How can a small helical protein hold a surface whose chemistry changes from one residue to the next? This site offers two large aromatic side chains, a tryptophan and a tyrosine, which favor greasy or flat partners. It also carries arginines that call for negative charge, acids that call for positive charge, and a loop with a glycine and a cysteine, where there is little side chain to hold. A binder has to satisfy all of these at once.

The target is proteophosphoglycan 5, or possibly one domain of it. The binder is a minibinder of 86 residues, and it meets the target mostly through its first and third helices. Every structure here, and every gain, loss or tie in binding, is a computational estimate and not a measurement.

The target sequence: MTIHRPGLPEDLPPGEALWGRWALLAAIGATTAEEQRASGYRTGLWVDAEGLHHDDSGCTWWTMSRLGEGRFVLYGEDESSGVKWHRTPIDMLAGGPDWLPYDELRDRIEGYELGCVYWYEDGAWARAPYPDDLRDDGLDCGMSGFVDREQVLGELSDRVDDPDGDGVGTAGFLADAEAHRLRPEFLLGRLRPARHDDAPLDLPAVARALDLAGLTGSS

The starting binder, our first reference: MSLYEKFKKIFNNVMEENGEDLSKDELKEYEEEHEEFLEELDELTREGDKKGVILLRFEYKEFMFEVMEIARANREKKEKKEKKNN

Folding the sequences together gives this model.
Amino acid sequence: MTIHRPGLPEDLPPGEALWGRWALLAAIGATTAEEQRASGYRTGLWVDAEGLHHDDSGCTWWTMSRLGEGRFVLYGEDESSGVKWHRTPIDMLAGGPDWLPYDELRDRIEGYELGCVYWYEDGAWARAPYPDDLRDDGLDCGMSGFVDREQVLGELSDRVDDPDGDGVGTAGFLADAEAHRLRPEFLLGRLRPARHDDAPLDLPAVARALDLAGLTGSS
Amino acid sequence: MSLYEKFKKIFNNVMEENGEDLSKDELKEYEEEHEEFLEELDELTREGDKKGVILLRFEYKEFMFEVMEIARANREKKEKKEKKNN
């Protein structure tokens, strides 16, 4: 799956599926040390009370928040993308529903610290209209790894034991995460540490992150 | 894409969108300042100074914000002058 430049609402999977993919990847890397650090100083993927986060320690950061009743907001930026730098200001909140976190979003816009907003309601993503001369909105930066389901499976395969070597168990965990019915005891029993990280697995932190993200089916 | 290439992309986008709203002196000044940012980024990266890179990102953001604010102010002055001449 390829994200357009600029992005289209149909480039994104359903909000529940996107949430599940991102949250699963964030949760399997969770540690207690990272849980206690202030969110403004974190990089990588994580989940907290605000939602899901991605920060590449460069020019790209994204947040996805769940507002209940099947509603999500996805916001962030790749600072090299065109929206906030466009000659004629783009109102990236135009047409937004009443439930968006407008105070925070407007504050970021005024400070040139936000470049992209998508929202999900009633089974569909939407965004503000863009002028015809906008060349990108940065959605492809940072979101391609979650939108491309095969890339998510690849990331999981590096972290999940697959004793039969056929990928079926890993695909099952992803499907369960996308449906928000993941059985954590089965996943936790299959996790292994990241190859380039000396820190041991923090299984209690992983379990807490899965629960905080709502992936475990007790809704 | 490296942070170096991202800085270059950001600057190029800002100048493509707003360069007509900057004077020749402003353009020259901002191009020179941008090159200094790129040189500093190269130095910090070569030294492995991760904290320095983070601080430089914040300074770069403030620089780009200033460029946009000046371009916007210049455009508004030009538009007001054009309305009065009608």
């Amino acid at each position: 799956m390829t994200i357009h430049r600029p992005g289209l609402p149909e480039d994104l999977p359903p909000g529940e599926a996107l949430w599940g993919r991102w949250a699963l990847l964030a949760a399997i890397g969770a540690t207690t040390a990272e849980e206690q650090r202030a969110s403004g100083y974190r990089t990588g993927l994580w989940v907290d009370a605000e939602g899901l986060h991605h920060d590449d320690s460069g020019c790209t950061w994204w947040t996805m928040s769940r507002l209940g009743e099947g509603r999500f907001v996805l916001y962030g930026e790749d600072e090299s993308s065109g929206v906030k730098w466009h000659r004629t200001p783009i109102d990236m909140l135009a047409g937004g529903p009443d439930w968006l976190p407008y105070d925070e979003l407007r504050d970021r816009i005024e400070g040139y610290e936000l470049g992209c907003v998508y929202w999900y309601e009633d089974g569909a993503w939407a965004r503000a209209p863009y002028p015809d001369d906008l060349r990108d909105d940065g959605l492809d930066c940072g979101m391609s790894g979650f939108v491309d389901r095969e890339q998510v499976l690849g990331e999981l395969s590096d972290r999940v034991d697959d004793p039969d070597g056929d990928g079926v168990g890993t695909a099952g965990f992803l499907a369960d995460a996308e449906a928000h019915r993941l059985r954590p005891e089965f996943l936790l029993g299959r996790l292994r540490p990241a190859r380039h990280d000396d820190a041991p697995l923090d299984l209690p932190a992983v379990a807490r992150a899965l629960d905080l993200a709502g992936l475990t089916g007790s809704s | 894409m490296s942070l170096y290439e991202k800085f270059k992309k950001i600057f190029n986008n800002v100048m493509e969108e707003n360069g007509e709203d900057l004077s020749k002196d402003e353009l020259k000044e901002y191009e020179e300042e941008h090159e200094e940012f790129l040189e500093e980024l190269d130095e910090l990266t070569r030294e492995g100074d991760k904290k320095g890179v983070i601080l430089l990102r914040f300074e770069y953001k403030e620089f780009m914000f200033e460029v946009m604010e000046i371009a916007r102010a210049n455009r508004e002055k030009k538009e007001k002058k054009e309305k009065k001449n009608n």

In this reference, binder residues Ile10, Val14, Met64 and Met68 gather on the target's Trp85, while Phe65 and Met68 reach its Tyr112. Around them, binder acids face the target's Arg87 and Arg135, and binder lysines face its Asp78 and Glu79. Each mutant changes one or two residues of the current reference, and replaces it only if the predicted binding improves.

We begin with a double mutant: serine in place of Glu17 and alanine in place of Arg57. Glu17, on the first helix, lies against the target's His86 and Arg87 and hydrogen-bonds to the backbone of Arg87. Arg57, on the third helix, packs against Gly58 and hydrogen-bonds to its backbone. The pair is predicted to weaken binding, so the reference stays. Ser17 still touches Arg87 but loses His86 and the hydrogen bond, and Ala57 makes only marginal contact. Both new side chains are probably too short to replace what they remove, though we can't say which one costs more.

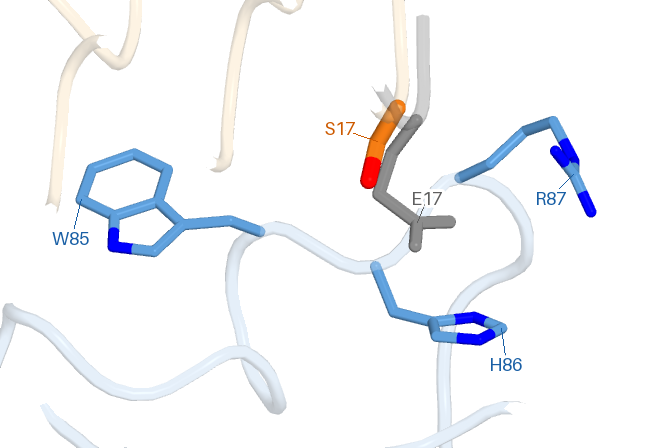
Serine in place of binder Glu17 (old side chain gray, new one orange), with the target's Trp85, His86 and Arg87 in blue. Dashes in these pictures mark polar contacts in a single prediction; a bond that most other predictions lack is treated as absent in the text.

The next mutant repeats alanine in place of Arg57 and adds valine in place of Met68. Met68, also on the third helix, touches both Trp85 and Tyr112 of the target. Again predicted affinity is lower, and the reference holds. Val68 keeps Trp85 but loses Tyr112, while Ala57 has almost nothing to hold. The likely reason is lost side-chain length, at one position or both.

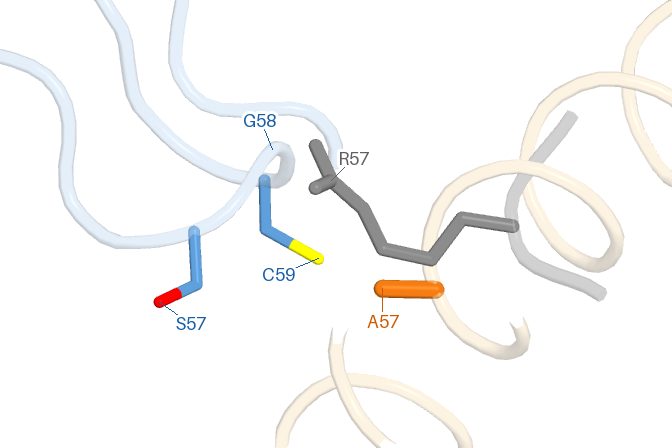
Alanine in place of binder Arg57, near the target's Ser57, Gly58 and Cys59.

Now two substitutions on the first helix: proline in place of Asn13 and glutamine in place of Asn18. Asn13 hydrogen-bonds to the backbone of the target's Ser80, and Asn18 only grazes Trp85 and Arg87. This mutant is predicted to weaken binding severely, and the model no longer places it reliably on the target. We keep the reference. Proline disrupts helices, so it is the natural suspect, although the glutamine was never tried without it.

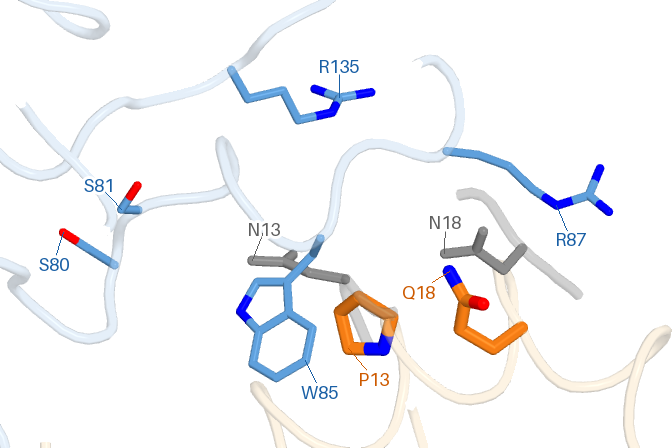
Proline in place of binder Asn13 and glutamine in place of Asn18, with the target's Ser80, Ser81, Trp85, Arg87 and Arg135.

Back to position 17, this time alone: asparagine in place of Glu17, the residue that packs on His86 and Arg87 and hydrogen-bonds to the backbone of Arg87. Predicted affinity is essentially unchanged, and the reference is retained. Asn17 still packs against both target residues but gives up the hydrogen bond, while the binder's Lys6 picks up a salt bridge with Asp56. Asparagine is polar and of moderate size, which may be enough to keep the contact that counts here.

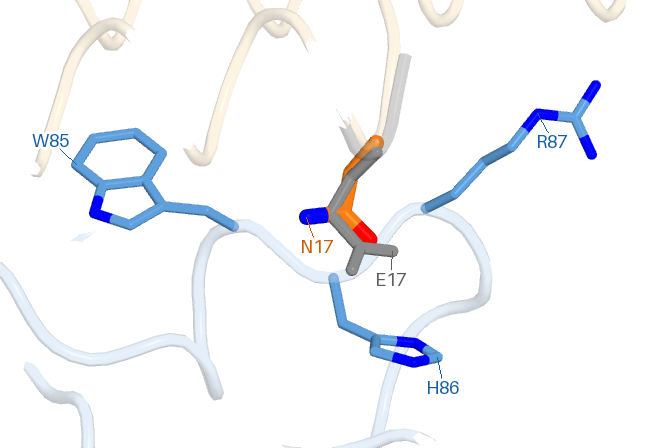
Asparagine in place of binder Glu17, beside the target's Trp85, His86 and Arg87.

What about histidine in place of Arg57? The arginine holds Gly58 by packing and by a hydrogen bond to its backbone. This substitution is predicted to strengthen binding by a large margin, and the mutant becomes the new reference. His57 packs on both Gly58 and Cys59 and hydrogen-bonds to the target's Glu79. A plausible reason is that histidine brings a flat ring and a polar edge together, serving the loop and the acid at once.

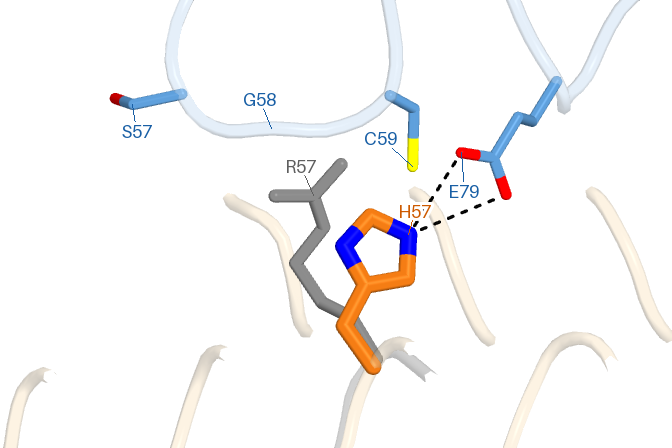
Histidine in place of binder Arg57, with the target's Ser57, Gly58, Cys59 and Glu79.

From this reference, we put proline in place of Glu20, a loop residue that forms a salt bridge with the target's Arg87. Predicted affinity falls sharply, and the substitution is dropped. Pro20 has no lasting contact with the target. The salt bridge is gone, but the larger problem may be proline itself, which restricts the backbone where it sits.

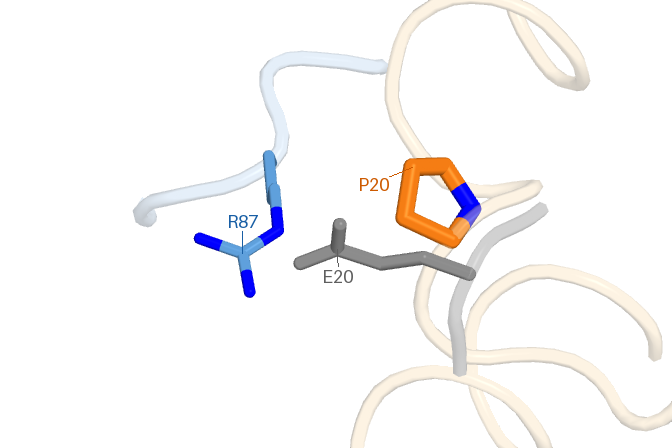
Proline in place of binder Glu20, near the target's Arg87.

The next substitution is methionine in place of Glu16, which pairs with the target's Arg135 through a salt bridge. The mutant is predicted to weaken binding, so the reference stands. Met16 still lies against Arg135, but without any charge to offer it. That lost pairing is a tempting explanation, yet the contacts alone don't settle the matter.

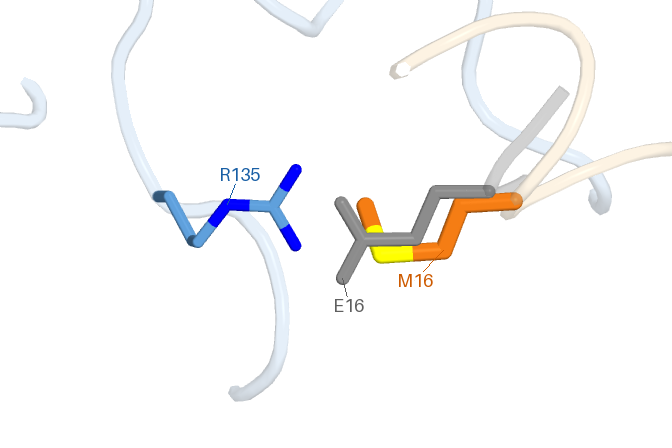
Methionine in place of binder Glu16, against the target's Arg135.

Two substitutions come together here: histidine in place of Asn18 and valine in place of Phe65. In the current reference, Asn18 hydrogen-bonds to the backbone of Trp85, and Phe65 packs on Tyr112. This mutant is predicted to strengthen binding, and it is the new reference. His18 keeps the hydrogen bond and adds packing on Arg87. Val65 touches both Trp85 and Tyr112. Elsewhere, Lys61 gains a salt bridge with Glu113, while Arg72 loses its hydrogen bond to Tyr112. Histidine's larger, flat side chain probably helps it cover more of the target, but the two changes can't be credited separately.

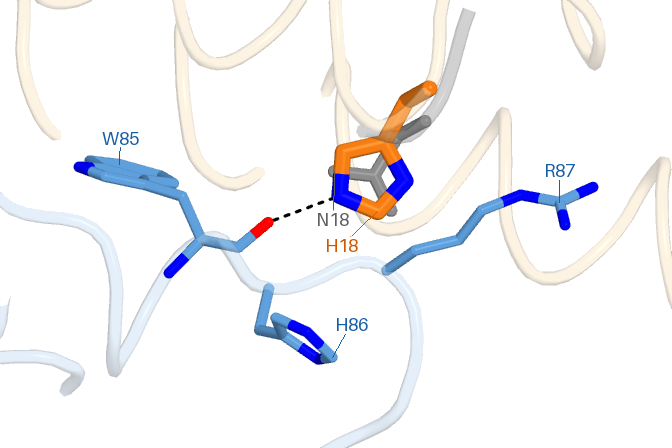
Histidine in place of binder Asn18, with the target's Trp85, His86 and Arg87.

Asparagine in place of Glu17 returns, now joined by valine in place of Asn13. Asn13 hydrogen-bonds to the backbone of Ser80 and to Arg135. Glu17 packs on His86 and Arg87 and hydrogen-bonds to the backbone of Arg87. Predicted affinity is higher, and this mutant becomes the reference. Val13 gives up both hydrogen bonds and packs on Trp85, while Asn17 touches Trp85, His86 and Arg87 and keeps the backbone hydrogen bond. Since asparagine at 17 was neutral alone in an earlier reference, greasy valine against the tryptophan may supply much of the gain, though valine was not tested by itself.

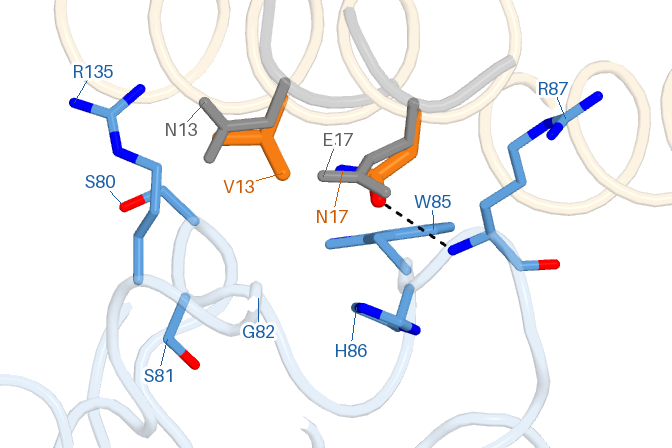
Valine in place of binder Asn13 and asparagine in place of Glu17, with the target's Ser80, Ser81, Gly82, Trp85, His86, Arg87 and Arg135.

Consider a full charge reversal: arginine in place of Glu16, whose salt bridge is with Arg135. The prediction is a tie, and the reference is kept. Arg16 sits near a like charge, yet it also packs on Arg135. Contact along that long side chain may offset the repulsion, and a tie here warns against treating the salt bridge as indispensable.

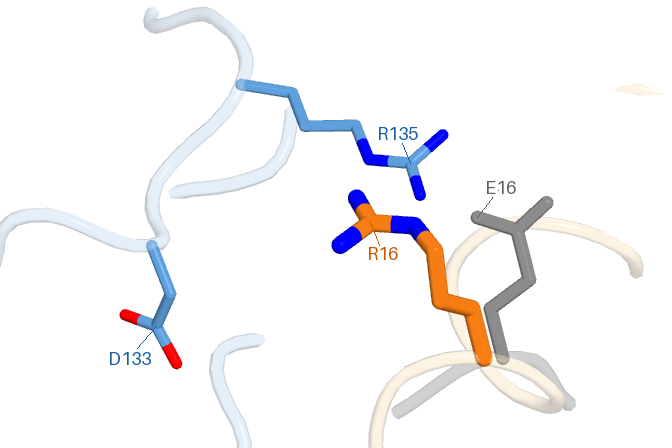
Arginine in place of binder Glu16, near the target's Asp133 and Arg135.

Next, alanine in place of Lys6 and lysine in place of Glu20. Lys6 packs on Cys59, forms a salt bridge with Asp78 and hydrogen-bonds to Ser80. Glu20 packs on Arg87 and pairs with its charge. Predicted affinity doesn't move, and the reference remains. Ala6 keeps only Cys59, Lys20 has no steady partner, and even His57 loses its packing on Gly58 and Cys59. With so much lost, the contacts don't explain the tie.

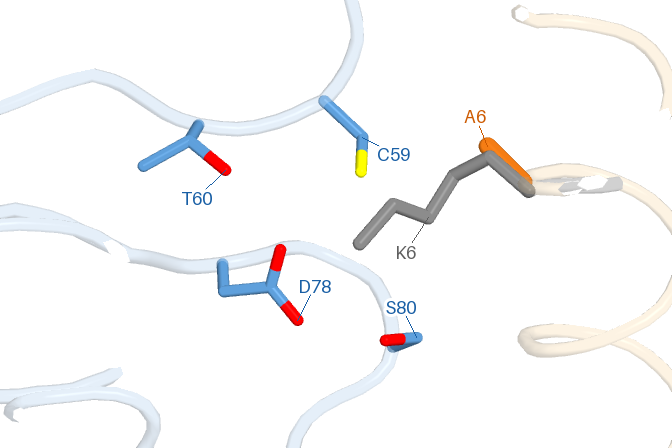
Alanine in place of binder Lys6, with the target's Cys59, Thr60, Asp78 and Ser80.

This mutant carries glutamine in place of Asn17 and glutamine in place of Glu20. Asn17 packs on Trp85, His86 and Arg87 and hydrogen-bonds to the backbone of Arg87; Glu20 packs on Arg87 and forms a salt bridge with it. Binding is predicted to stay level, so nothing is carried forward. Gln17 keeps the hydrogen bond and its contact with Trp85 and His86, and Gln20 still packs on Arg87 without the charge pairing. Glutamine is polar and similar in size to both old residues, which probably makes it an easy exchange.

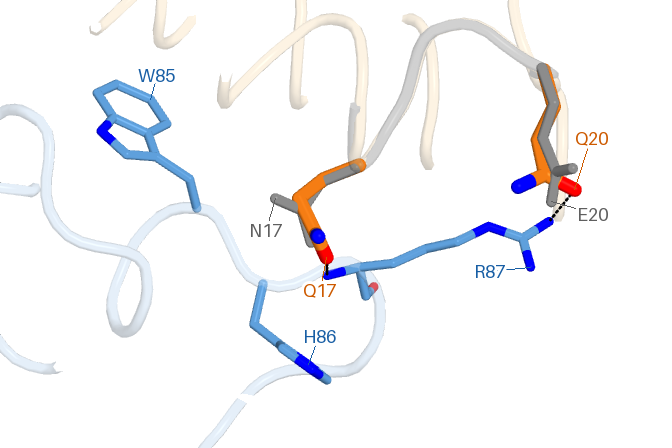
Glutamine in place of binder Asn17 and of Glu20, around the target's Trp85, His86 and Arg87.

Lysine now takes the place of Ile10, and arginine the place of Lys61. Ile10 packs on Glu79, Ser80 and Trp85, while Lys61 packs on Glu79 and forms a salt bridge with it. The pair is predicted to weaken binding, and the reference survives. Lys10 gains a salt bridge with Glu79 but loses Trp85. Arg61 turns to Glu113, Lys6 trades Asp78 for Asp56, Glu16 loses its salt bridge with Arg135, and Glu20 no longer packs on Arg87. Losing a greasy side chain from the tryptophan is a likely cost, though the arginine may share the blame.

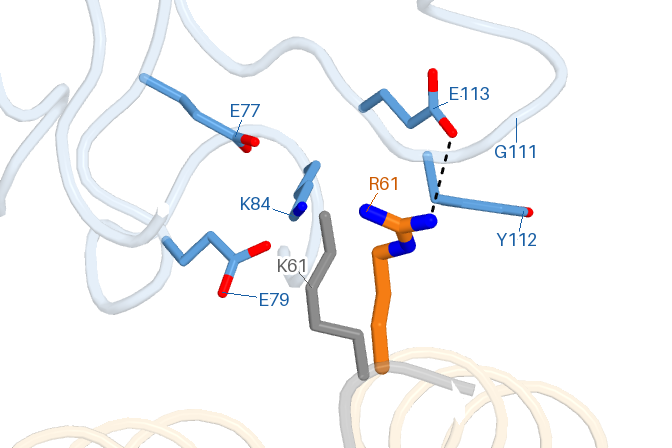
Arginine in place of binder Lys61, with the target's Glu77, Glu79, Lys84, Gly111, Tyr112 and Glu113.

On the third helix, leucine replaces Glu69 and glutamine replaces Arg75. Glu69 hardly meets Tyr112. Arg75 packs on Arg87 and hydrogen-bonds to its backbone, despite the like charges. No change in affinity is predicted, and the reference stays. Leu69 packs on Tyr112, while Gln75 makes only slight contact with Arg87. A greasy contact gained on an aromatic ring may balance the one lost at Arg87.

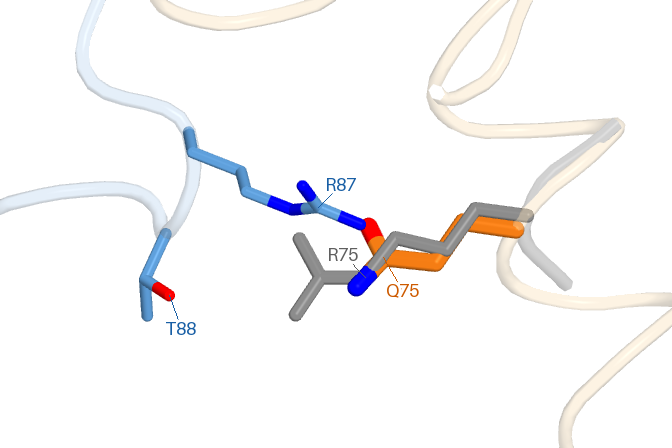
Glutamine in place of binder Arg75, near the target's Arg87 and Thr88.

Isoleucine in place of Lys9 is a simple test, since the lysine makes only marginal contact with Ser80. Predicted affinity is the same within the model's resolution, and the reference is unchanged. Ile9 does pack on Ser80, but a small polar serine probably offers little to a greasy partner.

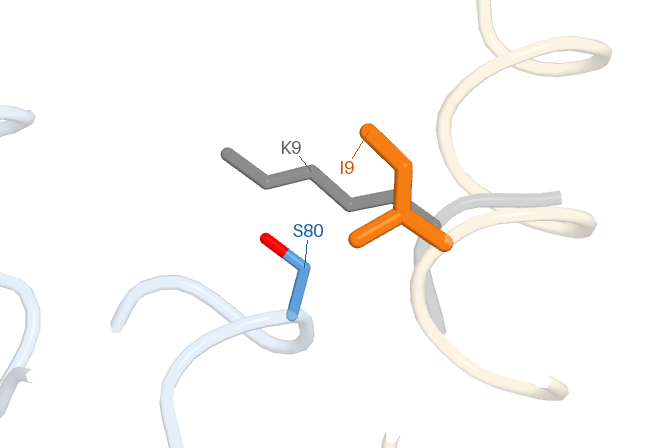
Isoleucine in place of binder Lys9, beside the target's Ser80.

Another pair: valine in place of Glu16, which holds Arg135 by a salt bridge, and isoleucine in place of Glu69, which scarcely reaches Tyr112. The mutant is predicted to bind about as well as the reference, which we keep. Val16 has no steady contact, while Ile69 packs on Tyr112. The new greasy contact may compensate for the lost charge pair, but the two effects were not separated.

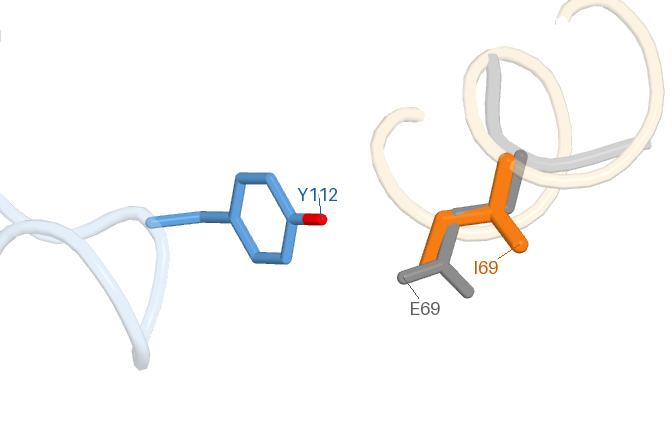
Isoleucine in place of binder Glu69, against the target's Tyr112.

Finally in this series, leucine in place of Lys6 and methionine in place of His57. Lys6 packs on Cys59, pairs with Asp78 and hydrogen-bonds to Ser80; His57 packs on Gly58, Cys59 and Glu79 and hydrogen-bonds to Glu79. Predicted affinity is lower, so the reference is not replaced. Leu6 packs on Cys59 and Glu79, and Met57 keeps only Gly58. Methionine cannot match histidine's hydrogen bond to the acid, which is one likely reason, although leucine may also contribute.

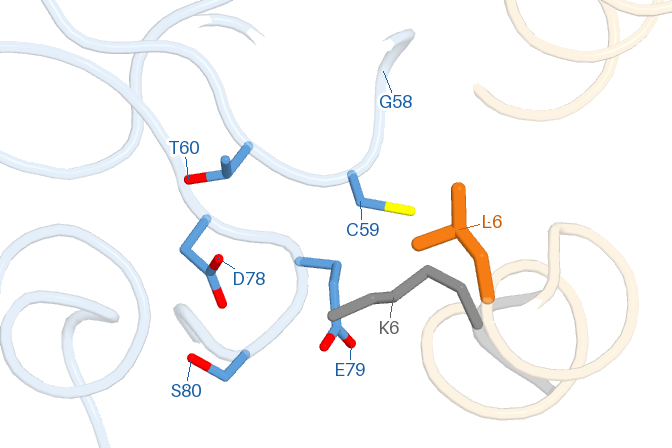
Leucine in place of binder Lys6, with the target's Gly58, Cys59, Thr60, Asp78, Glu79 and Ser80.

The best design overall is therefore the reference that carries Val13, Asn17, His18, His57 and Val65. Its predicted affinity is much higher than that of the starting binder.

The best binder: MSLYEKFKKIFNVVMENHGEDLSKDELKEYEEEHEEFLEELDELTREGDKKGVILLHFEYKEFMVEVMEIARANREKKEKKEKKNN

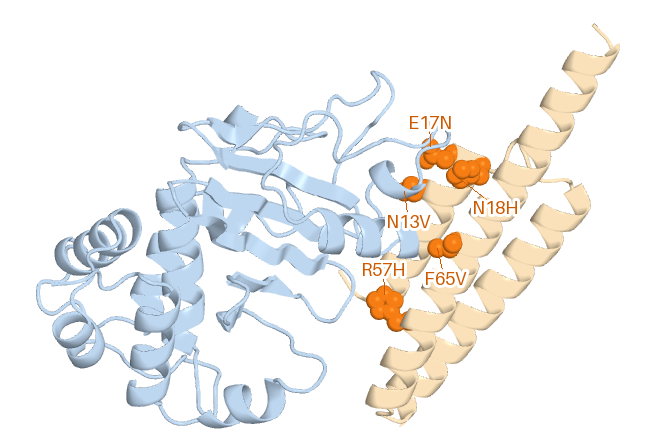
The whole complex, target pale blue and binder pale orange, with the side chains that differ from the starting binder as orange spheres.

So what does this target want from a binder? The predictions favor a greasy core against Trp85 and Tyr112. In the best model, Ile10, Val13, Val14, Met64, Val65 and Met68 supply it. Lysine at 10 and valine at 68 each appear only in losing pairs, so the case for keeping Ile10 and Met68 is suggestive, and Val14 and Met64 were never varied.

The clearest single lesson is at position 57, near Gly58, Cys59 and Glu79. Histidine, which can pack and hydrogen-bond, is favored there over arginine. Alanine and methionine appear only in weaker pairs.

Near Arg87, position 17 wants a polar side chain with some reach: glutamate, asparagine and glutamine all serve, while serine was part of a losing pair. Histidine at 18 belongs to a winning pair and is worth keeping, with its share of the credit unknown.

The charged rim is more forgiving. Position 16 tolerates arginine, and valine in a pair, but methionine looks worse, so no simple charge rule fits. Position 20 accepts glutamine or lysine in pairs, but not proline. Lysine at 6 and 61 suits the nearby acids, yet alanine at 6 was tolerated in one pair, and arginine at 61 was tried only in a losing one. Arg75 also looks replaceable, at least alongside leucine at 69. Extra greasy contacts at 9 or 69 bring no predicted gain.

Above all, the predictions favor avoiding proline at 13 and 20, and not trading away contact with Trp85 for one more salt bridge.